# Reshaping a nanobody interface on a lipocalin-like protein

The target is a lipocalin-like domain-containing protein from Chryseobacterium, and the sequence may cover just one domain.

Target sequence: MKKLLFTVFTVLSFIGCSNHDDENTQTTSNPVTTQYFHPPTWIQGKWQKDGTSLYKFTNDDFYTIAGSIETSYKSILQQGASLGATSSVPETISETVYEFTIKSGSTNAEYKFKKINSTKIEWVNYPYASTVGAFYLTKQ

The binder is a nanobody of 113 residues, numbered sequentially rather than by an antibody scheme.

Starting sequence: QVQLVESGGGLVQPGRSLRLSCAASGYTISLGFSAWYRQAPGKQRELVASILPSGYTYYADSVKGRFTISRDNGKNTVYLQMNSLKPEDTAVYYCNVGFRSYWGQGTQVTVSS

Predicted structure:
């Protein structure tokens, strides 16, 4: 829980700083050969709670949403790899569970989701679930 | 390197309002989870309100309808507007960002007649 918030913030802070890596002519890791996210079909789409969009999944990406801004983690991780960062996204995928950890440097961002039905999922490790109870998202 | 500066606490009469501020440096408020906690003497620290990067908010039942959490991303600041204050709201209020990773030093709110 704690590492999730800290990790996401740290990764975003570092990755947004460079568009010029091609000018350095480096032979570092090539992010285009690595697909980080493999979201199962049941989680693909846009998910909201009480009219507020939170997350989006595609066949190869995970986004966080803040109003009209959608932040692609595929893009963040690819940009980080172009700067020499080592990143991976170990996943656990089933018909009812999608877990993944965004690993970048010494930080980890862990997400756990469970399918409730075709239009409803649980964000299992919602940071405040121990205080406020289960956190459900509905498909938009 | 992350610094949180809380302000806006004080002594007020019941029914009055206060606005707490938490200005952050070294941490981007819009990208992470932000929360206000409070701790009354002899009690455990409790979650009062939180705001997600999406703008989704949570409020404890004891403050719902009276308190409002918000943020100003341009000022990198999280706020807690506290209306209709009650003696039971007396506590040290703590800003928390990064989900328990970074805490302010706290600001005292005292509500007494």
């Amino acid at each position: 829980m704690k590492k999730l918030l800290f990790t996401v913030f740290t990764v975003l802070s570092f990755i947004g700083c460079s568009n010029h890596d091609d000018e350095n002519t480096q032979t570092t890791s090539n992010p285009v050969t690595t697909q980080y996210f493999h979201p199962p079909t049941w989680i693909q789409g846009k998910w909201q709670k009480d009219g507020t969009s939170l997350y989006k999944f595609t066949n190869d990406d995970f986004y966080t949403i803040a109003g009209s801004i959608e932040t692609s983690y595929k893009s963040i991780l690819q940009q980080g790899a172009s700067l020499g960062a080592t990143s991976s996204v170990p996943e656990t995928i089933s018909e009812t569970v999608y877990e993944f950890t965004i690993k970048s440097g010494s930080t980890n961002a862990e997400y756990k989701f469970k399918k409730i039905n075709s239009t409803k999922i649980e964000w299992v490790n919602y940071p405040y679930a121990s205080t406020v109870g289960a956190f459900y998202l509905t498909k938009q | 390197q992350v610094q949180l500066v809380e302000s806006g606490g004080g002594l007020v009469q019941p029914g009055r309002s206060l606005r707490l501020s938490c200005a952050a440096s070294g941490y981007t408020i819009s990208l992470g989870f932000s929360a206000w906690y409070r701790q009354a003497p002899g009690k455990q620290r409790e979650l009062v309100a939180s705001i997600l990067p999406s703008g989704y908010t949570y409020y404890a039942d004891s403050v719902k309808g009276r308190f409002t959490i918000s943020r100003d991303n341009g000022k990198n600041t999280v706020y807690l507007q506290m209306n209709s204050l009650k003696p039971e709201d007396t506590a040290v209020y703590y800003c928390n960002v990064g989900f328990r990773s970074y805490w302010g030093q706290g600001t005292q709110v005292t509500v007494s007649s």

The site combines the target's strand residues Lys49, Thr52, Leu54, Trp123 and Phe135, loop residues Asp50, Tyr126, Pro127 and Tyr128, and helical Thr131 and Val132. All structures and binding effects here come from a computer model and its interface score, without experimental measurement. Each variant is compared with the baseline, the best design up to that point.

## Around the target's Tyr128 loop

The first variant is F33D/G98P. The binder's Phe33, in CDR1, lies against the target's Trp123 and Pro127, while Gly98 in CDR3 makes no lasting contact. The modelled interaction gets stronger, and both substitutions enter the baseline. Asp33 keeps target Pro127 and trades Trp123 for Tyr128, whose hydroxyl is a natural partner for a carboxylate. Pro98 stays off the target but may stiffen its loop, so either change could be responsible.

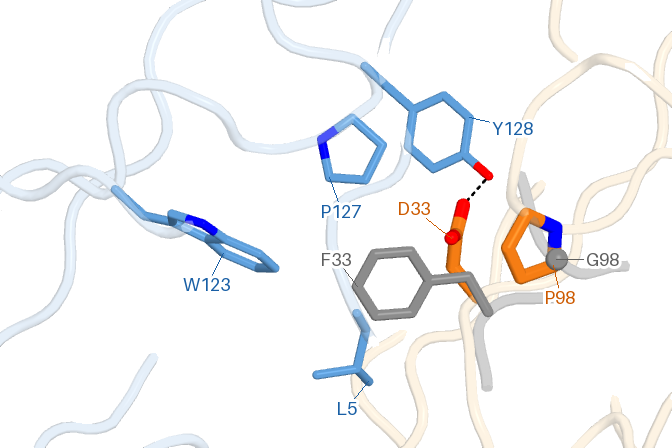
F33D/G98P near target Trp123, Pro127 and Tyr128, with old side chains gray, new ones orange and target residues blue. Dashes in these pictures mark polar contacts in a single prediction; the description keeps to bonds found in a majority of the models.

L31I/S50V changes the binder's Leu31, which grazes target Thr7 from CDR1, and Ser50, which meets target Tyr128 from CDR2. Predicted binding is much weaker, and the model cannot place the nanobody reliably. Valine's branched side chain may crowd a spot where serine fits beside the aromatic ring.

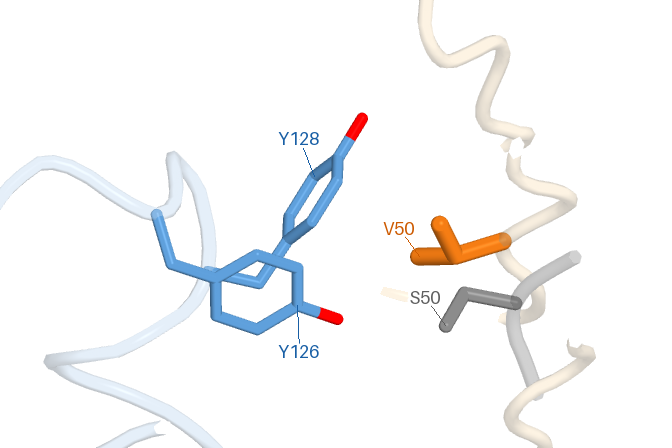
S50V beside target Tyr126 and Tyr128.

L31S/S50L alters the same contacts with target Thr7 and Tyr128, this time shrinking binder residue 31. It comes out far behind in the prediction, again without a dependable binding mode. Both variants put a larger hydrophobic group at position 50, which suggests limited room, although position 31 changes in both too.

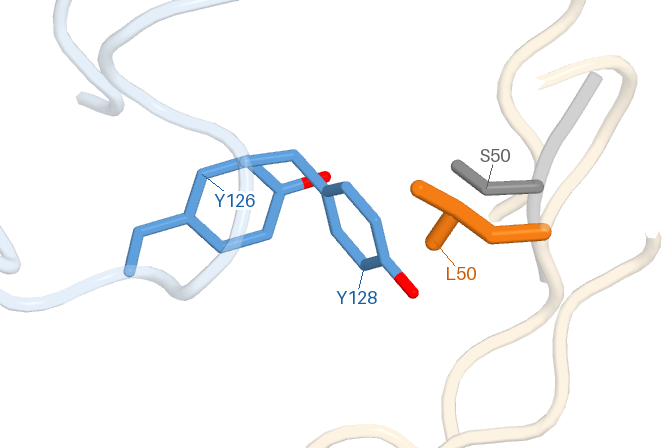
S50L beside target Tyr126 and Tyr128.

## CDR2 and CDR3 aromatics and the CDR1 edge

In Y56L/F99Y, the binder's Tyr56 starts out against target Lys49, Asp50, Thr52 and Phe135, with a hydrogen bond to Asp50. Its Phe99, which originally met target Pro127 and Tyr128, touches Lys3 in this baseline. The variant is predicted to bind far more weakly, and its placement is uncertain. Leucine has neither tyrosine's flat ring nor its hydroxyl, a plausible cost, though the hydroxyl added at 99 may also matter.

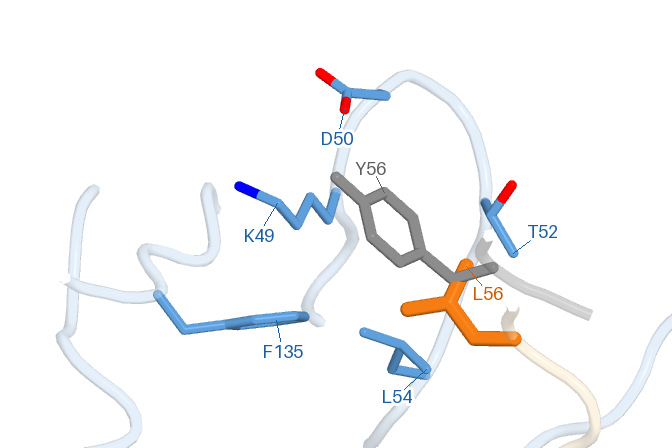
Y56L among target Lys49, Asp50, Thr52 and Phe135.

L31V/D33R shortens the binder residue that brushes target Thr7 and reverses the charge facing Pro127 and Tyr128. The result is inferior by the score. Val31 has no stable partner, while Arg33 keeps both neighbors and hydrogen-bonds to target Tyr128. However, the nanobody moves: its Ala35 leaves Tyr128, its framework Leu47 leaves Thr131, and its Tyr56 loses the bond to Asp50. The new hydrogen bond apparently cannot repay those losses.

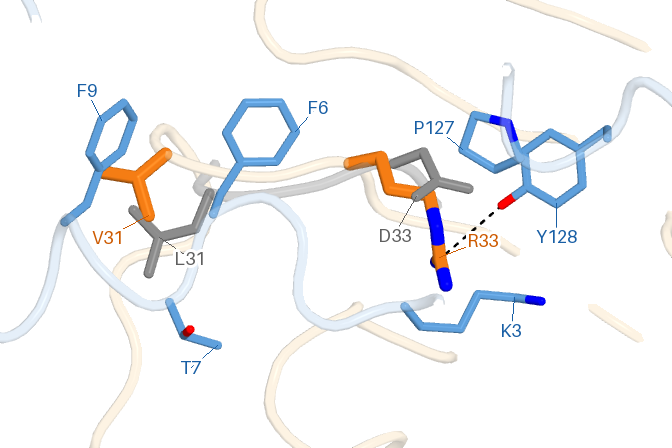
L31V/D33R with target Thr7, Pro127 and Tyr128.

A35P/S50E replaces two small binder residues that both rest against target Tyr128. The modelled interaction gets much weaker, and no convincing complex emerges. Proline could distort the strand at 35, and glutamate brings bulk and charge to what may be a tight space.

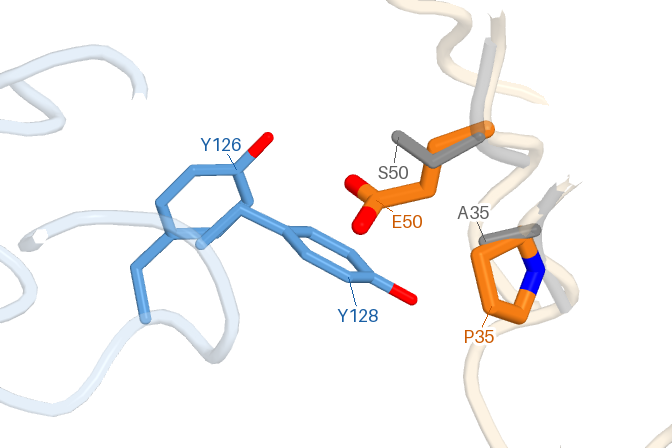
A35P/S50E, overlaid on the baseline pose, near target Tyr126 and Tyr128.

D33F/F99I restores the original residue where binder Asp33 meets target Pro127 and Tyr128, and removes the ring touching target Lys3. Predicted binding is weaker. In a shifted orientation, Phe33 returns to target Trp123 and Pro127, and Ile99 finds no consistent partner. Since Pro98 is still present, this fits a preference for aspartate at 33, but the loss of Phe99 could equally explain it.

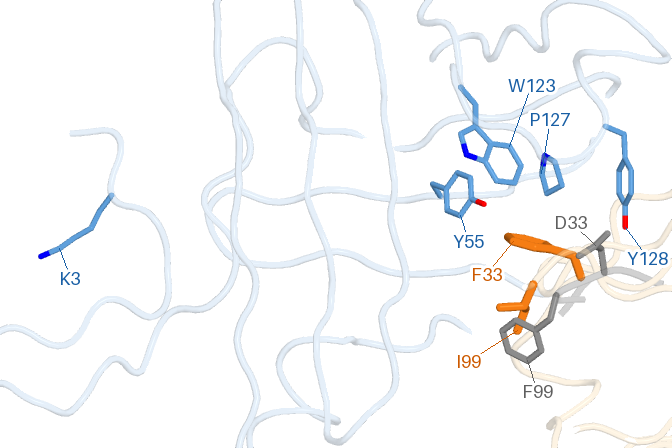
D33F/F99I with target Lys3, Trp123, Pro127 and Tyr128.

## CDR2 beside the target's Val132

Y58N/S101Y changes the binder's Tyr58, which leans on target Val132, and Ser101, a CDR3 residue with no regular contact. This variant comes out ahead in the prediction and becomes the baseline. Asn58 retains target Val132 and adds a hydrogen bond to Tyr126. The nanobody resettles, bringing its Phe99 back to target Pro127 and Tyr128. A compact amide seems well suited to reaching Tyr126, though Tyr101, still without a contact, might help indirectly.

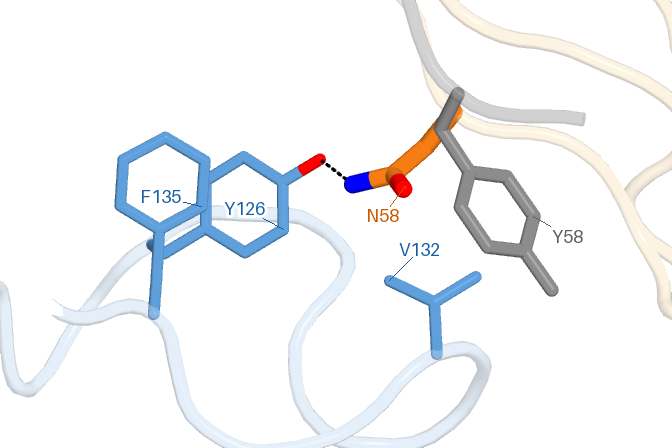
Y58N beside target Tyr126, Val132 and Phe135.

Y56L/N58E replaces both of the binder residues that hydrogen-bond to target Asp50 and Tyr126. It is predicted to bind more weakly. The binder shifts, Leu56 touches target Lys49, Thr52, Leu54 and Phe135, and Glu58 touches only Val132. Much of the packing survives, so the missing hydrogen bonds are a likely cause.

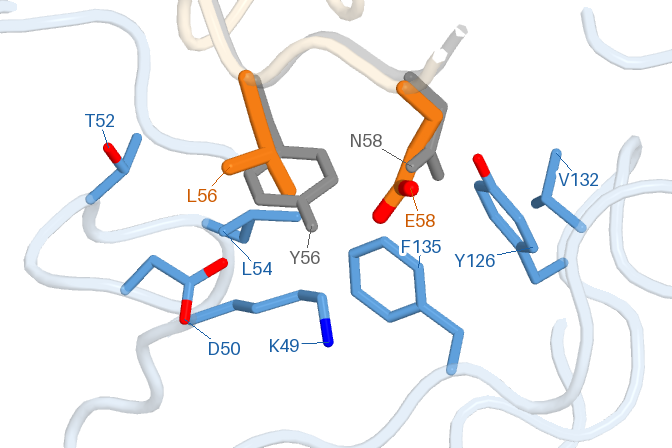
Y56L/N58E with target Asp50, Thr52, Tyr126, Val132 and Phe135.

N58F/F99L exchanges the binder's amide at target Tyr126 and Val132, along with its ring at Pro127 and Tyr128. The variant is far inferior by the score. With the nanobody repositioned, Phe58 keeps only target Val132, and Leu99 no longer engages the target. Losing a polar link and an aromatic contact together probably loosens the hold on this loop.

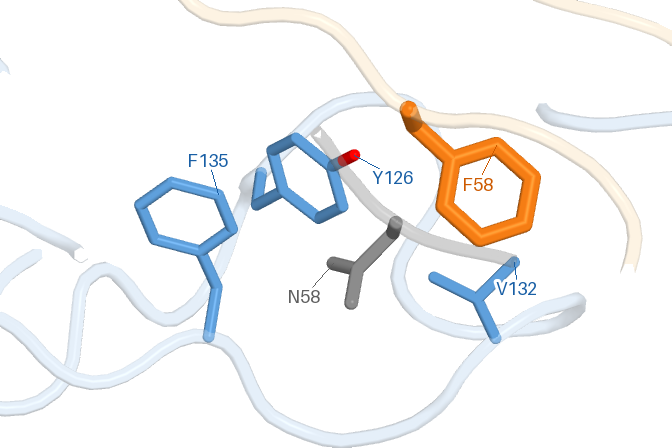
N58F beside target Tyr126, Val132 and Phe135.

## CDR2 across the target's strands

S54L/N58Y enlarges binder Ser54, which contacts target Leu54, and puts tyrosine back in place of the asparagine bonded to target Tyr126. Predicted binding is much weaker, with no trustworthy arrangement of the pair. Tyr58 was compatible with a defined complex earlier, so suspicion falls partly on the new leucine, which may fit poorly against the strand.

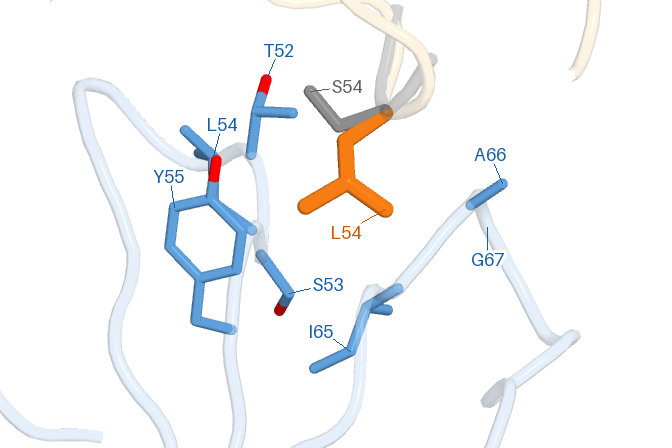
S54L, overlaid on the baseline pose, near target Leu54, Ile65 and Ala66.

L52R/Y56W alters binder Leu52, nestled among target Trp123, Tyr126 and Phe135, and binder Tyr56, the partner of target Asp50 and its neighbors. The variant falls far behind in the prediction, and the model finds no settled position for it. Arginine would push a charge into an aromatic patch, while tryptophan is bulkier than tyrosine and lacks its hydroxyl. Either could disrupt the fit.

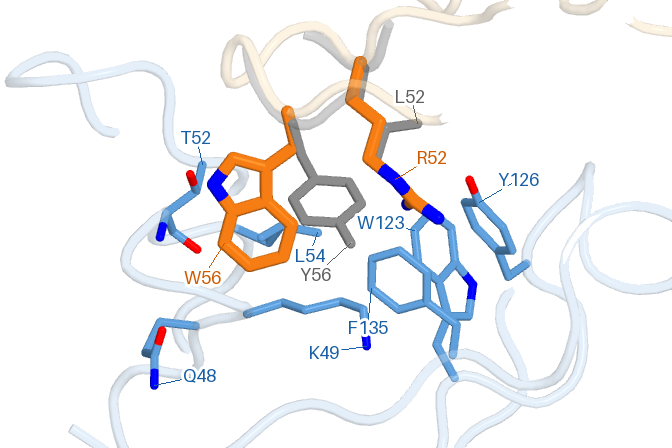
L52R/Y56W, overlaid on the baseline pose, with target Lys49, Trp123, Tyr126 and Phe135.

S34V/N58V puts valine at binder Ser34, which only skims target Tyr128, and at Asn58, beside target Tyr126 and Val132. The modelled interaction gets weaker. Val34 makes no sustained contact, and Val58 keeps only target Val132. As the binder moves, its Tyr37 gains Tyr128 but its Asp33 loses it, and its Leu52 trades target Tyr126 and Phe135 for Leu54. Drawing that leucine away from the aromatic patch may account for part of the decline.

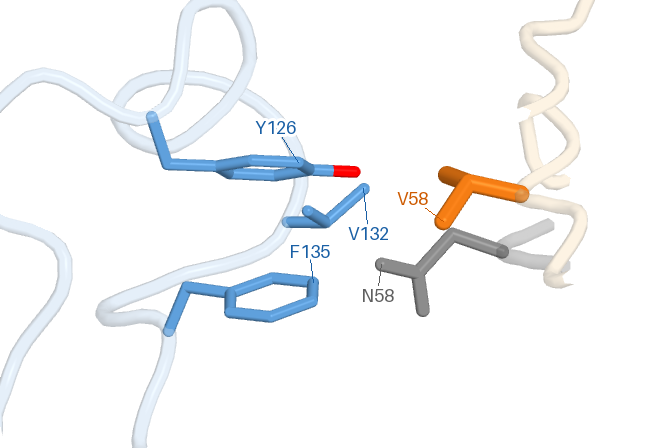
N58V beside target Tyr126, Val132 and Phe135.

L52I/Y56F looks conservative: it moves a branch in the binder residue facing target Trp123, Tyr126 and Phe135, and removes the hydroxyl from the one bonded to Asp50. It is predicted to bind far more weakly. In the altered complex, Ile52 reaches only target Leu54 and Trp123, and Phe56 only Lys49 and Phe135. Hydrophobicity alone seems insufficient here, with exact shape, the hydroxyl or both also mattering.

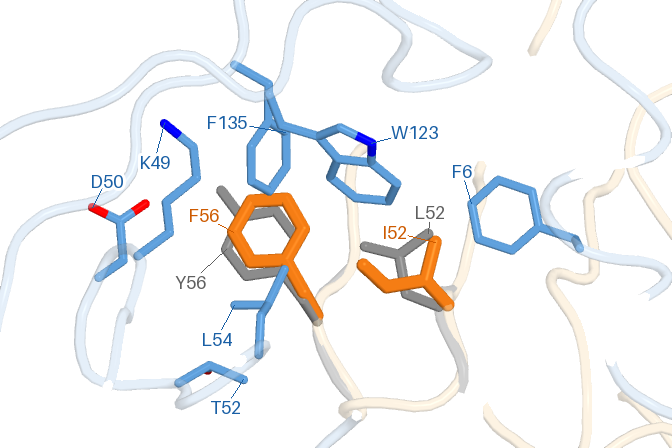
L52I/Y56F, with the baseline binder overlaid on the new pose, near target Asp50, Leu54, Trp123 and Phe135.

S54Q/N58V lengthens the binder's serine beside target Leu54 and replaces its asparagine at target Tyr126 and Val132. Predicted binding is essentially unchanged, and the baseline stays. Gln54 hydrogen-bonds to the backbone of target Leu54 and touches both that residue and Ile65. Val58 keeps only Val132, and a change in orientation takes binder Leu52 off target Phe135. The glutamine may offset these losses, which suggests that the bond to Tyr126 is replaceable.

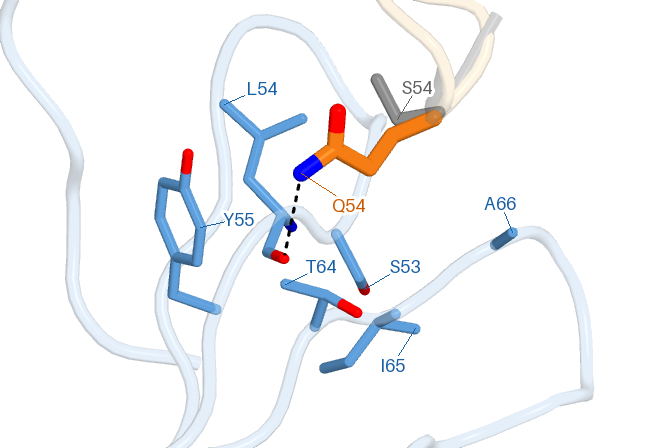
S54Q, with the baseline binder overlaid on the new pose, near target Leu54 and Ile65.

## The aromatic patch and its rim

A35G/L52Y removes the binder's methyl group against target Tyr128 and installs a ring where leucine meets target Trp123, Tyr126 and Phe135. By the score it is far inferior, and its docking is unreliable. Tyrosine may be too large for this patch, while glycine gives up packing and adds backbone flexibility.

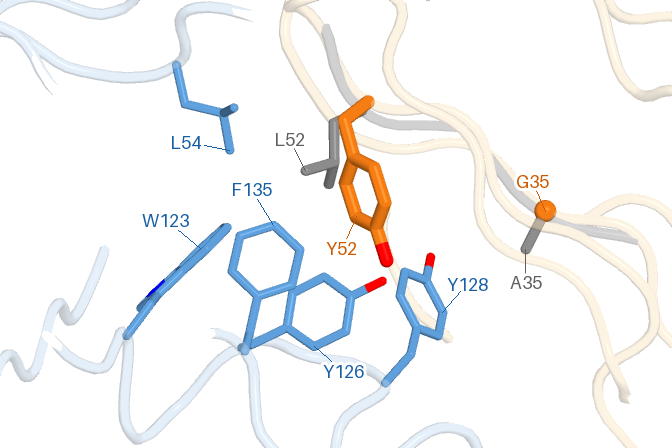
A35G/L52Y, overlaid on the baseline pose, with target Trp123, Tyr126, Tyr128 and Phe135.

S34N/L52I changes the binder's faint contact with target Tyr128 and its leucine among Trp123, Tyr126 and Phe135. The modelled interaction gets much weaker, leaving no credible binding mode. Isoleucine at 52 has now accompanied a large decline with different partners, hinting that branching next to the backbone fits badly, although Asn34 may contribute.

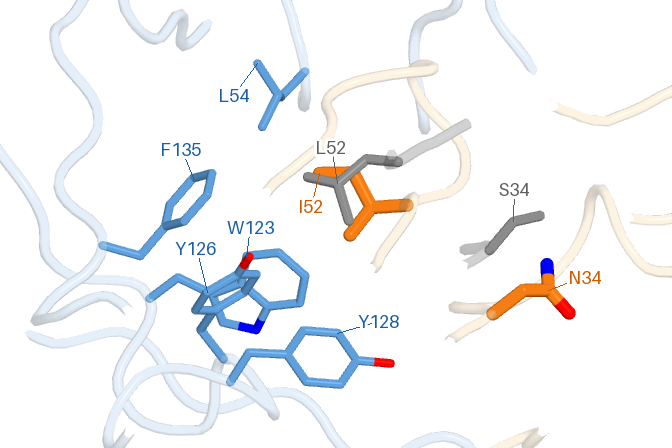
S34N/L52I with target Trp123, Tyr126, Tyr128 and Phe135.

S54F/N58D places a ring at the binder's contact with target Leu54 and an acid at its hydrogen bond to target Tyr126. It comes out far behind in the prediction, and the model cannot locate it with confidence. Phenylalanine, like leucine, cannot offer the backbone hydrogen bond that glutamine makes, and may crowd the strand. Aspartate keeps asparagine's shape but adds charge and loses its side-chain donor, so the blame cannot be separated.

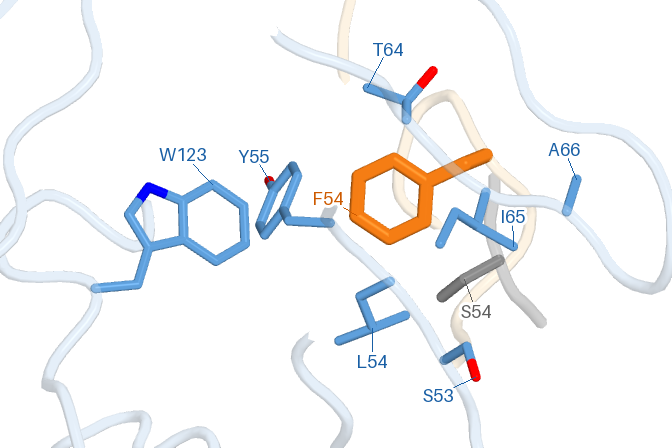
S54F near target Leu54, Ile65 and Trp123.

## What the predictions favor at this site

The best design overall carries F33D/Y58N/G98P/S101Y. It is predicted to bind far more tightly than the starting nanobody, with moderate confidence in the modelled interface.

Final sequence: QVQLVESGGGLVQPGRSLRLSCAASGYTISLGDSAWYRQAPGKQRELVASILPSGYTNYADSVKGRFTISRDNGKNTVYLQMNSLKPEDTAVYYCNVPFRYYWGQGTQVTVSS

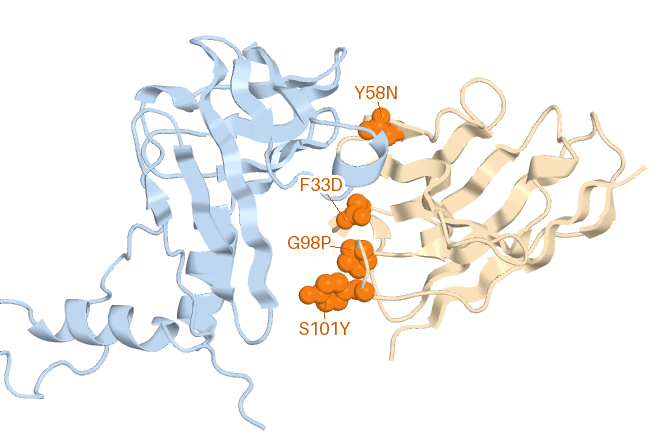
The final complex, with the target pale blue, the binder pale orange and the side chains that differ from the start as orange spheres.

Because the substitutions come in pairs, each preference is an inference. The predictions favor surrounding target Tyr128 with the binder's small Ala35 and Ser50, hydrophobic Leu47 and aromatic Phe99, together with Asp33, which hydrogen-bonds to it in the final model. Binder Pro98 and Tyr101 accompany the gains without direct contacts, and their roles remain unresolved.

In CDR2, the predictions favor leucine at 52 against target Trp123, Tyr126 and Phe135, and tyrosine at 56 to lie along Lys49, Thr52 and Phe135 while bonding to Asp50. Position 54 appears to suit a polar, uncharged serine or glutamine. Asparagine at 58 links target Tyr126 and Val132, though valine is tolerated there alongside Gln54.

The models argue against enlarging binder residue 50, replacing Leu52 or Tyr56 even conservatively, putting arginine at 33, using bulky hydrophobic groups at 54 or acidic or aromatic ones at 58, and giving up the ring at 99.